Researcher: The target is a MarR family EPS-associated transcriptional regulator from Betaproteobacteria.

Target sequence: MHSAPHRPMTPKDEAHFKLLRILELEPDITQRELARRLGVSMGKANYLLNGLIEKGLVKASNFSRGDHKLNKLIYLLTPAGFTNRVQLTRCYLARKEAEYEALHIEIESLRQAQLEAESKGL

Starting binder: NPRFERLIARFRELRRRWRSGRLGANAYIKALHYVISQLMQLEAEVEDPELRRRARRLMKRVERELQSAHEARRRAEEAAQ

Computed backbone of the complex, before any changes:
Amino acid sequence: MHSAPHRPMTPKDEAHFKLLRILELEPDITQRELARRLGVSMGKANYLLNGLIEKGLVKASNFSRGDHKLNKLIYLLTPAGFTNRVQLTRCYLARKEAEYEALHIEIESLRQAQLEAESKGL
Amino acid sequence: NPRFERLIARFRELRRRWRSGRLGANAYIKALHYVISQLMQLEAEVEDPELRRRARRLMKRVERELQSAHEARRRAEEAAQ
């Protein structure tokens, strides 16, 4: 009941949600791969990522294998980042459940219409 | 510090489940990532310098385990090709 969204999810909210979900599982993803996954330009992916860093939702960290030969960035969700991802998940889920219900109603209407047509065809 | 001790216990539990095959790679990676975020919060909140150093050391260790788990997942996906 109280998990329903308070306001509609904006396109920017959706992009942030998708980005946070990707980073949660792939903190060492490259910006090129991130852009590919999001279906956006590398410039747009960089803009979105930097926005999350500026908001304190993501932290860039230098990863080392203990030998310092590779300077590899990883993108870790902060505590605020996890809180934001959870809230955005609720909003996204509520929207998807509404879409599923609308689709279910449409499918049942089409099934009923088909049954009626077949009955009259006899 | 009870919160620090709980995070150590959580990390050990996760690693045990992962090594025994009772936890999938995605679930392990997500849980380790969350532990790292909780260690970030603990480090920011605690004033005791020794506890801050311990939190940073544990965080580095969990980060290495996270990278190892990510590499293991990538190898498994490649082998399924």
């Amino acid at each position: 009941m109280h998990s329903a969204p308070h306001r509609p999810m904006t396109p920017k909210d959706e992009a942030h949600f998708k980005l946070l979900r990707i980073l949660e599982l792939e903190p060492d993803i490259t910006q090129r791969e991130l852009a590919r996954r999001l279906g956006v330009s590398m410039g747009k992916a960089n803009y979105l990522l930097n926005g999350l860093i500026e908001k304190g939702l993501v932290k860039a960290s230098n990863f080392s294998r203990g030998d310092h030969k590779l300077n590899k960035l990883i993108y870790l969700l902060t505590p605020a980042g996890f809180t934001n991802r959870v809230q955005l998940t609720r909003c996204y889920l509520a929207r998807k459940e509404a879409e599923y219900e609308a689709l279910h109603i449409e499918i049942e209407s089409l099934r009923q219409a088909q049954l009626e047509a077949e009955s009259k065809g006899l | 510090n009870p919160r620090f001790e709980r995070l150590i216990a959580r990390f050990r539990e996760l690693r045990r489940r992962w090594r025994s095959g009772r936890l999938g790679a995605n679930a392990y990676i997500k849980a380790l990532h969350y532990v790292i975020s909780q260690l970030m919060q603990l480090e920011a909140e605690v004033e005791d310098p020794e506890l801050r150093r311990r939190a940073r050391r544990l965080m580095k260790r969990v980060e290495r385990e996270l990278q190892s788990a990510h590499e293991a997942r990538r190898r498994a996906e490649e082998a399924a090709q």

Modeller: Every structure and binding effect here comes from computational prediction, not laboratory testing.

Researcher: If the binder were built with G24→S/H33→Q/Q67→K, would it beat the starting design?

Modeller: Probably not; it is predicted to fall far short, with no reliable pose. Binder H33, on helix 2, normally hydrogen-bonds to the backbone of target E24 and L77 and rests against L76 and F82. Binder Q67 touches target F63, while loop residue G24 has no lasting contact. Losing histidine is my suspect, but the edits aren't separated.

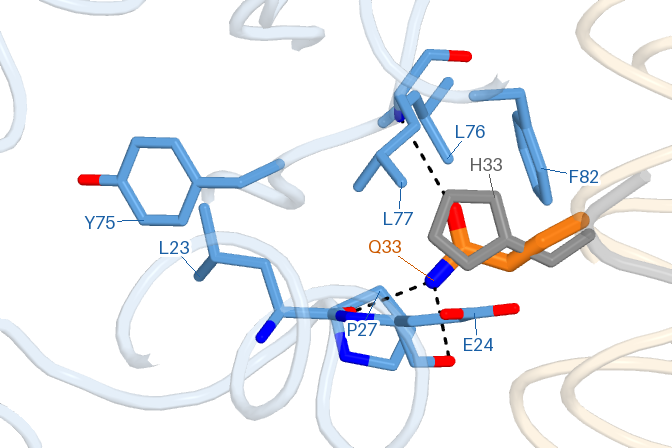
H33→Q near target E24, L77 and F82, with the old side chain gray, the new one orange and target residues blue. Each close-up shows one of several predicted models, with close polar atoms joined by dashes; only those that persist from model to model count as bonds in the text.

Researcher: How does binding shift, if at all, with I29→W/K30→R?

Modeller: Sharply downward in the prediction, and the placement becomes uncertain. Both helix 2 residues lie against target L25, and K30 also meets E24. Arginine keeps the charge, but the added bulk, especially tryptophan's, may not fit.

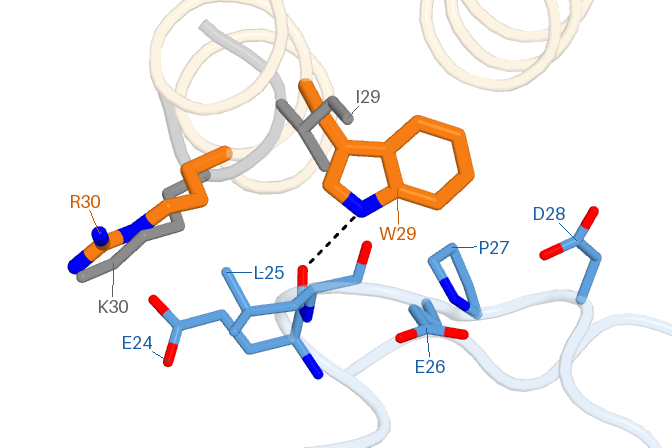
I29→W/K30→R beside target E24 and L25.

Researcher: Does N26→Q/Y34→L/E71→D damage the interface?

Modeller: Yes, predicted binding suffers. Q26 trades packing on target L25 for a hydrogen bond to its backbone. However, L34 loses tyrosine's contact with target F82, and the shorter D71 loses a salt bridge to target R65. Binder S37 also leaves target P79. The losses apparently outweigh the new bond.

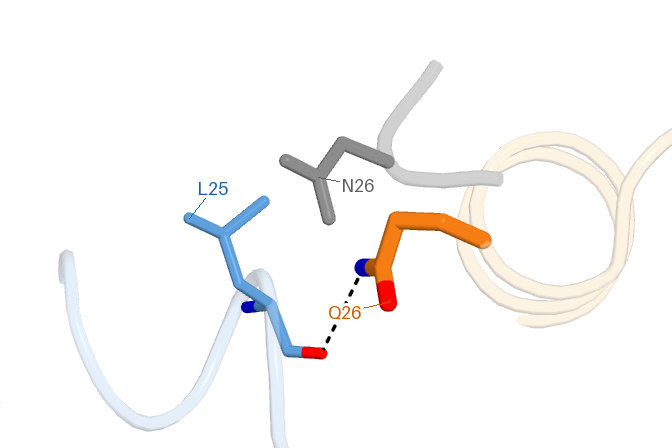
N26→Q beside target L25.

Researcher: Does Y34→E/Q41→S/R74→A bind less or more avidly than the working design?

Modeller: Much less avidly, by prediction. E34 still touches target F82 but brings a negative charge near target E24. S41 only grazes target P79, and A74 gives up the salt bridge to target D28. Both charge changes look ill suited to this acidic patch.

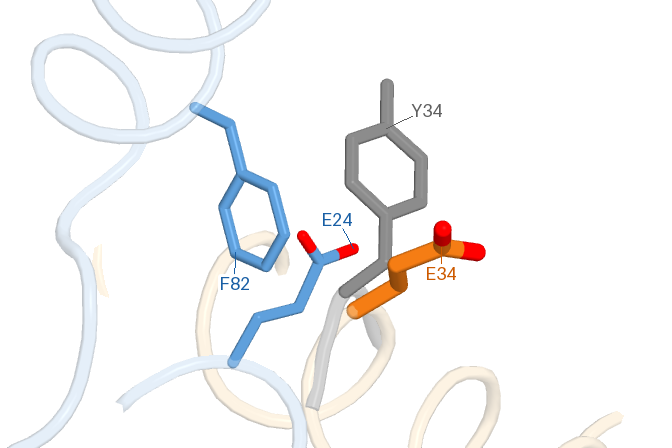
Y34→E near target E24 and F82.

Researcher: Would S37→P/E71→D beat the working design?

Modeller: Probably not; it is expected to bind far worse, and no dependable pose emerges. Binder S37 sits against target P79 and F82, where proline could distort helix 2. The other edit again shortens the side chain that pairs with target R65.

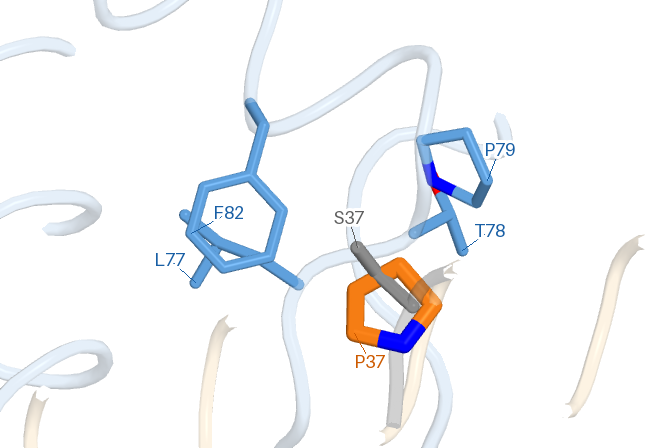
S37→P near target T78, P79 and F82.

Researcher: Which way does binding move with H33→I/Q67→L?

Modeller: Steeply downward in the model, with no trustworthy arrangement. Leucine could plausibly suit target F63, but isoleucine's side chain cannot make histidine's hydrogen bonds to the target backbone. Either edit could contribute.

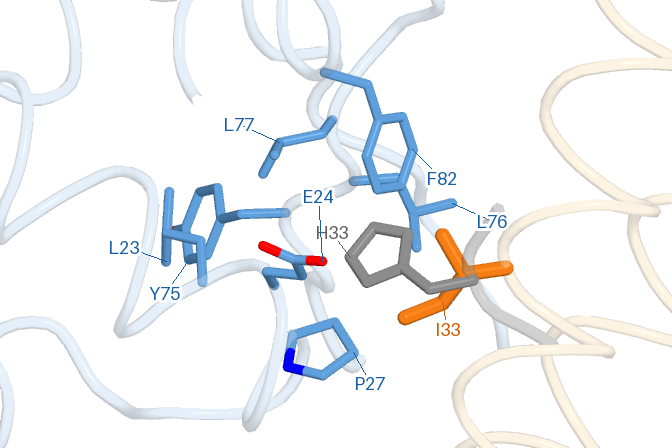
H33→I near target E24, L76, L77 and F82.

Researcher: Is K30→V/H33→N harmful to the interface?

Modeller: Yes, binding is predicted to weaken. V30 keeps target L25 but loses E24. N33 retains the hydrogen bond to target E24 and contact with F82, yet loses L76 and L77. Asparagine seems only a partial substitute for histidine.

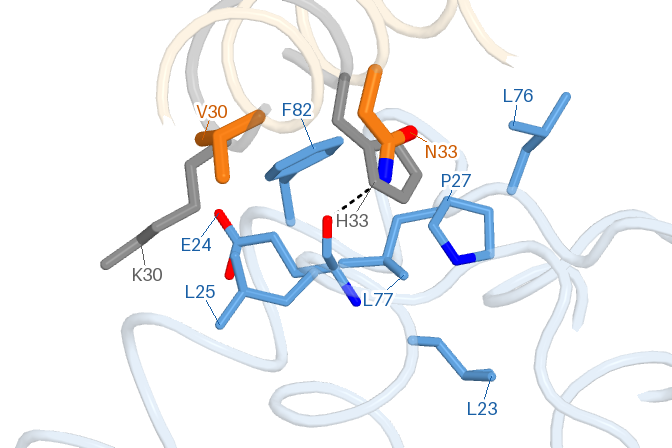
K30→V/H33→N near target E24, L25 and F82.

Researcher: Does H33→G alone bind less or more avidly?

Modeller: Far less avidly, the model predicts. Glycine keeps none of histidine's steady contacts, and binder S37 slips off target P79. This isolates position 33 as important, though glycine may also loosen the helix.

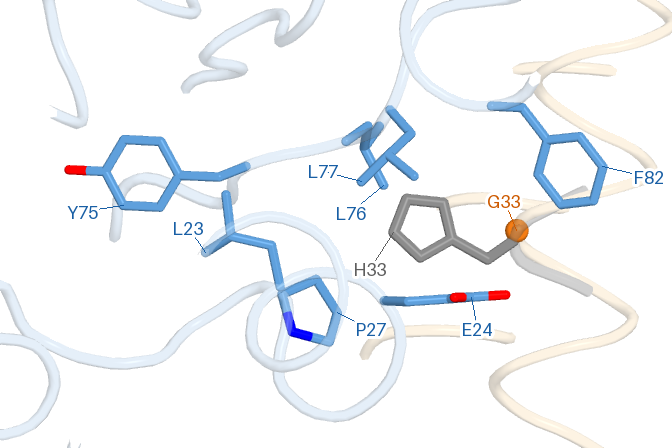
H33→G near target E24, L76, L77 and F82.

Researcher: If built, would H33→Q/E63→A/Q67→F outdo the working design?

Modeller: Probably not; predicted binding is far poorer and the pose unresolved. On helix 3, binder E63 only brushes target S61, F63, I74 and L76, while Q67 touches target F63. Replacing H33 could mask anything the other edits offer.

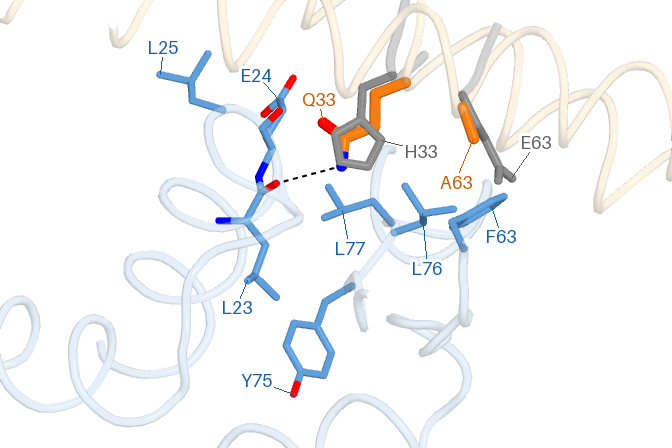
H33→Q/E63→A near target E24, F63, L76 and L77.

Researcher: How does binding respond to L66→Y/H70→N/R73→F?

Modeller: It is predicted to drop heavily, leaving no convincing pose. Binder L66 rests on target P27, H70 hydrogen-bonds to target D28, and R73 to the backbone of target L25. Two bulky aromatics and a shorter polar group may fit this acidic loop poorly.

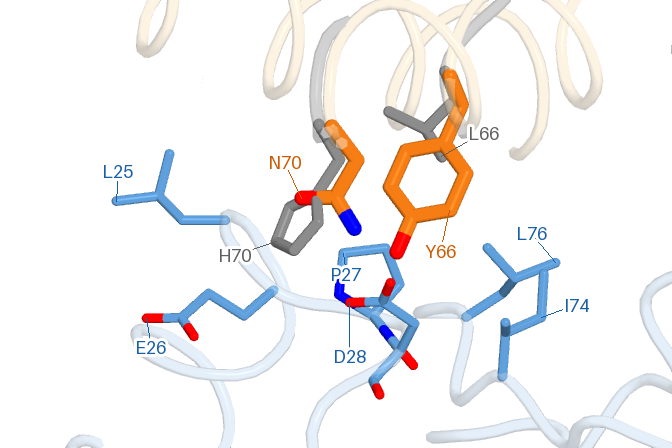
L66→Y/H70→N near target E26, P27 and D28, with the variant laid onto the earlier pose.

Researcher: Does E63→M damage the interface?

Modeller: No, it is predicted to benefit binding, and it enters the working design. Where glutamate merely skimmed the surface, methionine settles against target F63. A flexible nonpolar chain probably suits that ring better than a charge. Elsewhere, binder S37 gains contact with target T78, while H70 stops packing against target D28.

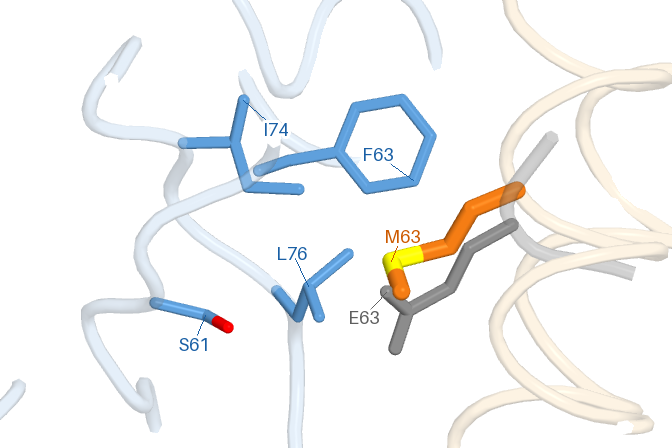
E63→M near target S61, F63, I74 and L76.

Researcher: Is S37→E/R64→M/R73→S a weaker or stronger binder?

Modeller: Much weaker in the prediction, and it sits differently. Position 37 leaves target T78, P79 and F82, with glutamate instead hydrogen-bonding to target S61 and touching I74. M64 loses target F63, and S73 loses the backbone bond to target L25. Glutamate may be too large for serine's original spot.

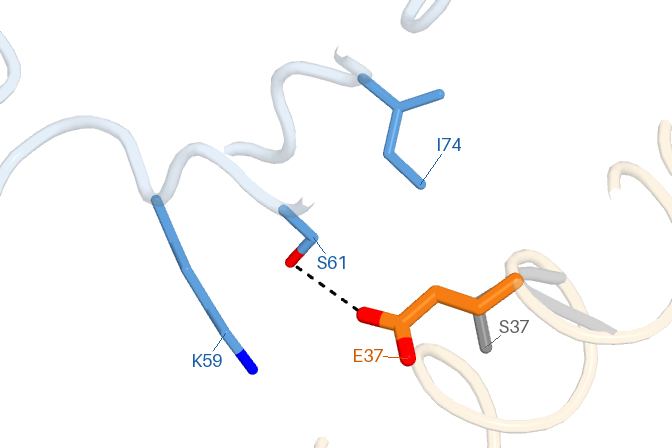
S37→E near target K59, S61 and I74, with the old binder laid onto the new pose.

Researcher: Would S37→N/M63→A/E71→M surpass the working design?

Modeller: Probably not; it is expected to trail badly, without a credible pose. Alanine removes most of the side chain that meets target F63, and asparagine may crowd target T78 and P79. Binder E71 now only grazes target R65, making that edit a less obvious cause.

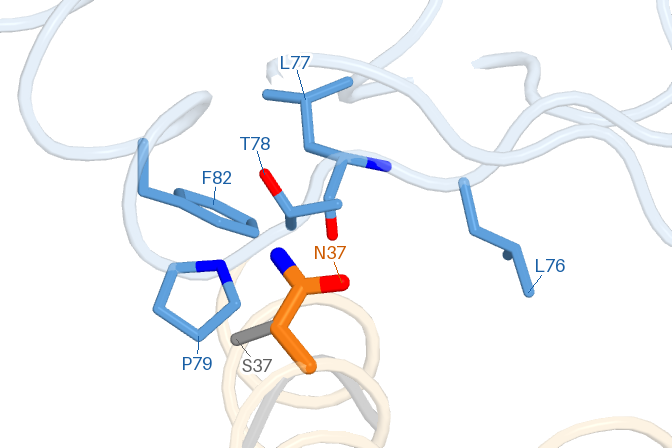
S37→N near target T78, P79 and F82, with the variant laid onto the earlier pose.

Researcher: Does binding shift with K30→V/Q38→H?

Modeller: It shifts upward in the prediction, and both edits are carried forward. V30 keeps lysine's contacts with target E24 and L25, and H38 leans on target P79, which glutamine scarcely reached. Binder S37 exchanges its P79 contact for hydrogen bonds to the backbone of target L77 and T78. Neither edit is isolated, but valine's success here suggests H33→N drove their earlier joint loss.

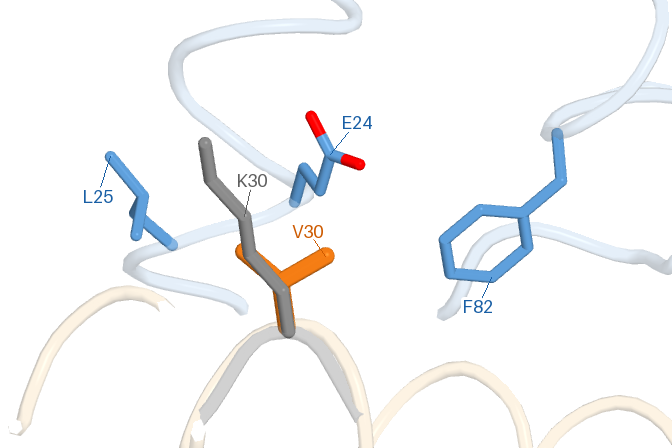
K30→V near target E24, L25 and F82.

Researcher: Does H38→Q/Q67→F/H70→K hurt the interface?

Modeller: No, predicted binding improves, and this becomes the working design. F67 spreads across target P27, D28 and F63, where glutamine reached only F63. K70 replaces histidine's bond to the target L25 backbone with salt bridges to target E26 and D28, and binder R73 also pairs with E26. Restoring Q38 gives up most contact with target P79, so the gain probably comes from helix 3.

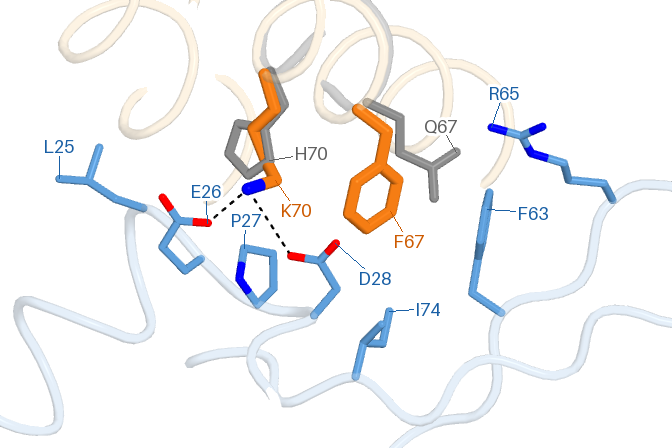
Q67→F/H70→K near target E26, P27, D28 and F63.

Researcher: Does H33→F bind less or more avidly?

Modeller: Far less avidly, according to the model, which finds no firm pose. Phenylalanine offers a ring for target P27, L76 and F82, but is larger and lacks the nitrogens that hydrogen-bond to the target backbone. Aromatic character alone appears insufficient.

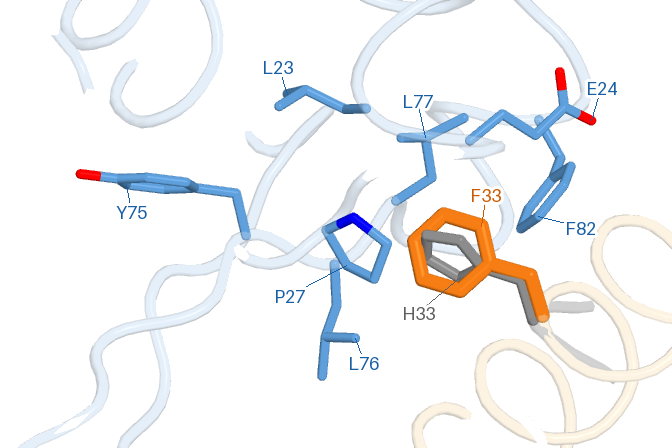
H33→F near target E24, P27, L76, L77 and F82.

Researcher: Would Y34→M/M63→R/R73→K beat the working design?

Modeller: Probably not; it is predicted to do far worse, with its position undetermined. The edits remove the ring touching target F82, put a charge beside target F63, and shorten the partner of target E26. Their separate effects are unknown.

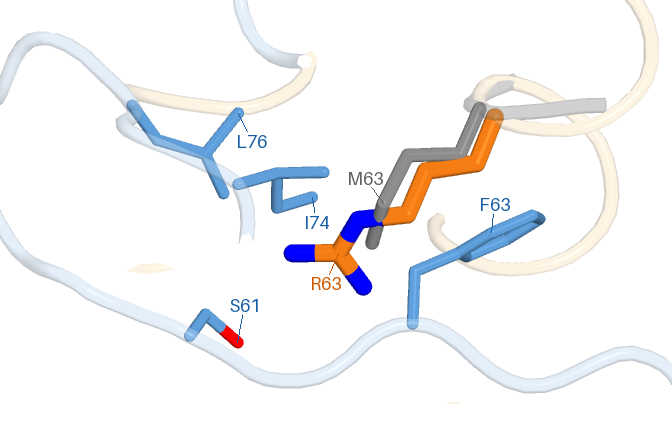
M63→R near target F63, I74 and L76, with the variant laid onto the earlier pose.

Researcher: Which design is best overall?

Modeller: The one carrying K30→V/E63→M/Q67→F/H70→K. It is predicted to bind far better than the start, with a confidently modelled interface.

Final binder: NPRFERLIARFRELRRRWRSGRLGANAYIVALHYVISQLMQLEAEVEDPELRRRARRLMKRVMRELFSAKEARRRAEEAAQ

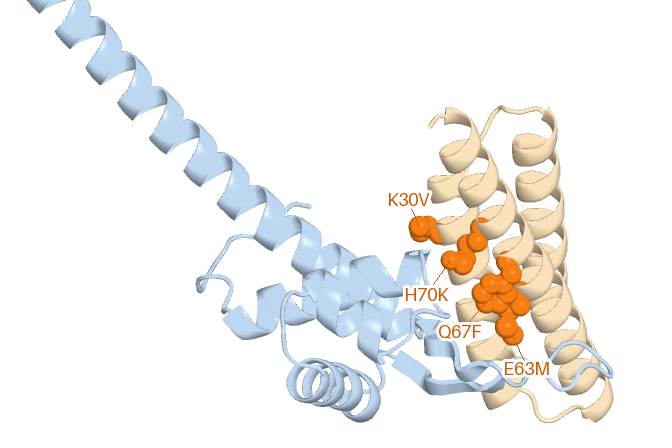
The final complex, with the target pale blue, the binder pale orange and side chains that differ from the start as orange spheres.

Researcher: What does this target want from a binder?

Modeller: On helix 2, the predictions favor histidine at 33, hydrogen-bonding to the backbone of target E24 and L77, and a small serine at 37, bonding to that of L77 and T78. Around these, binder I29 and V30 cover target L25, Y34 meets target F82, and I36 and M40 cover target L76.

On helix 3, they favor nonpolar M63 and aromatic F67 against target F63, L66 against target P27, and positive K70 and R73 facing the acidic target loop at E26 and D28.

They argue most clearly against replacing H33. More tentatively, because those edits came in groups, they disfavor proline or larger side chains at 37, extra bulk at 29, a negative charge at 34, and a charged or very small residue at 63.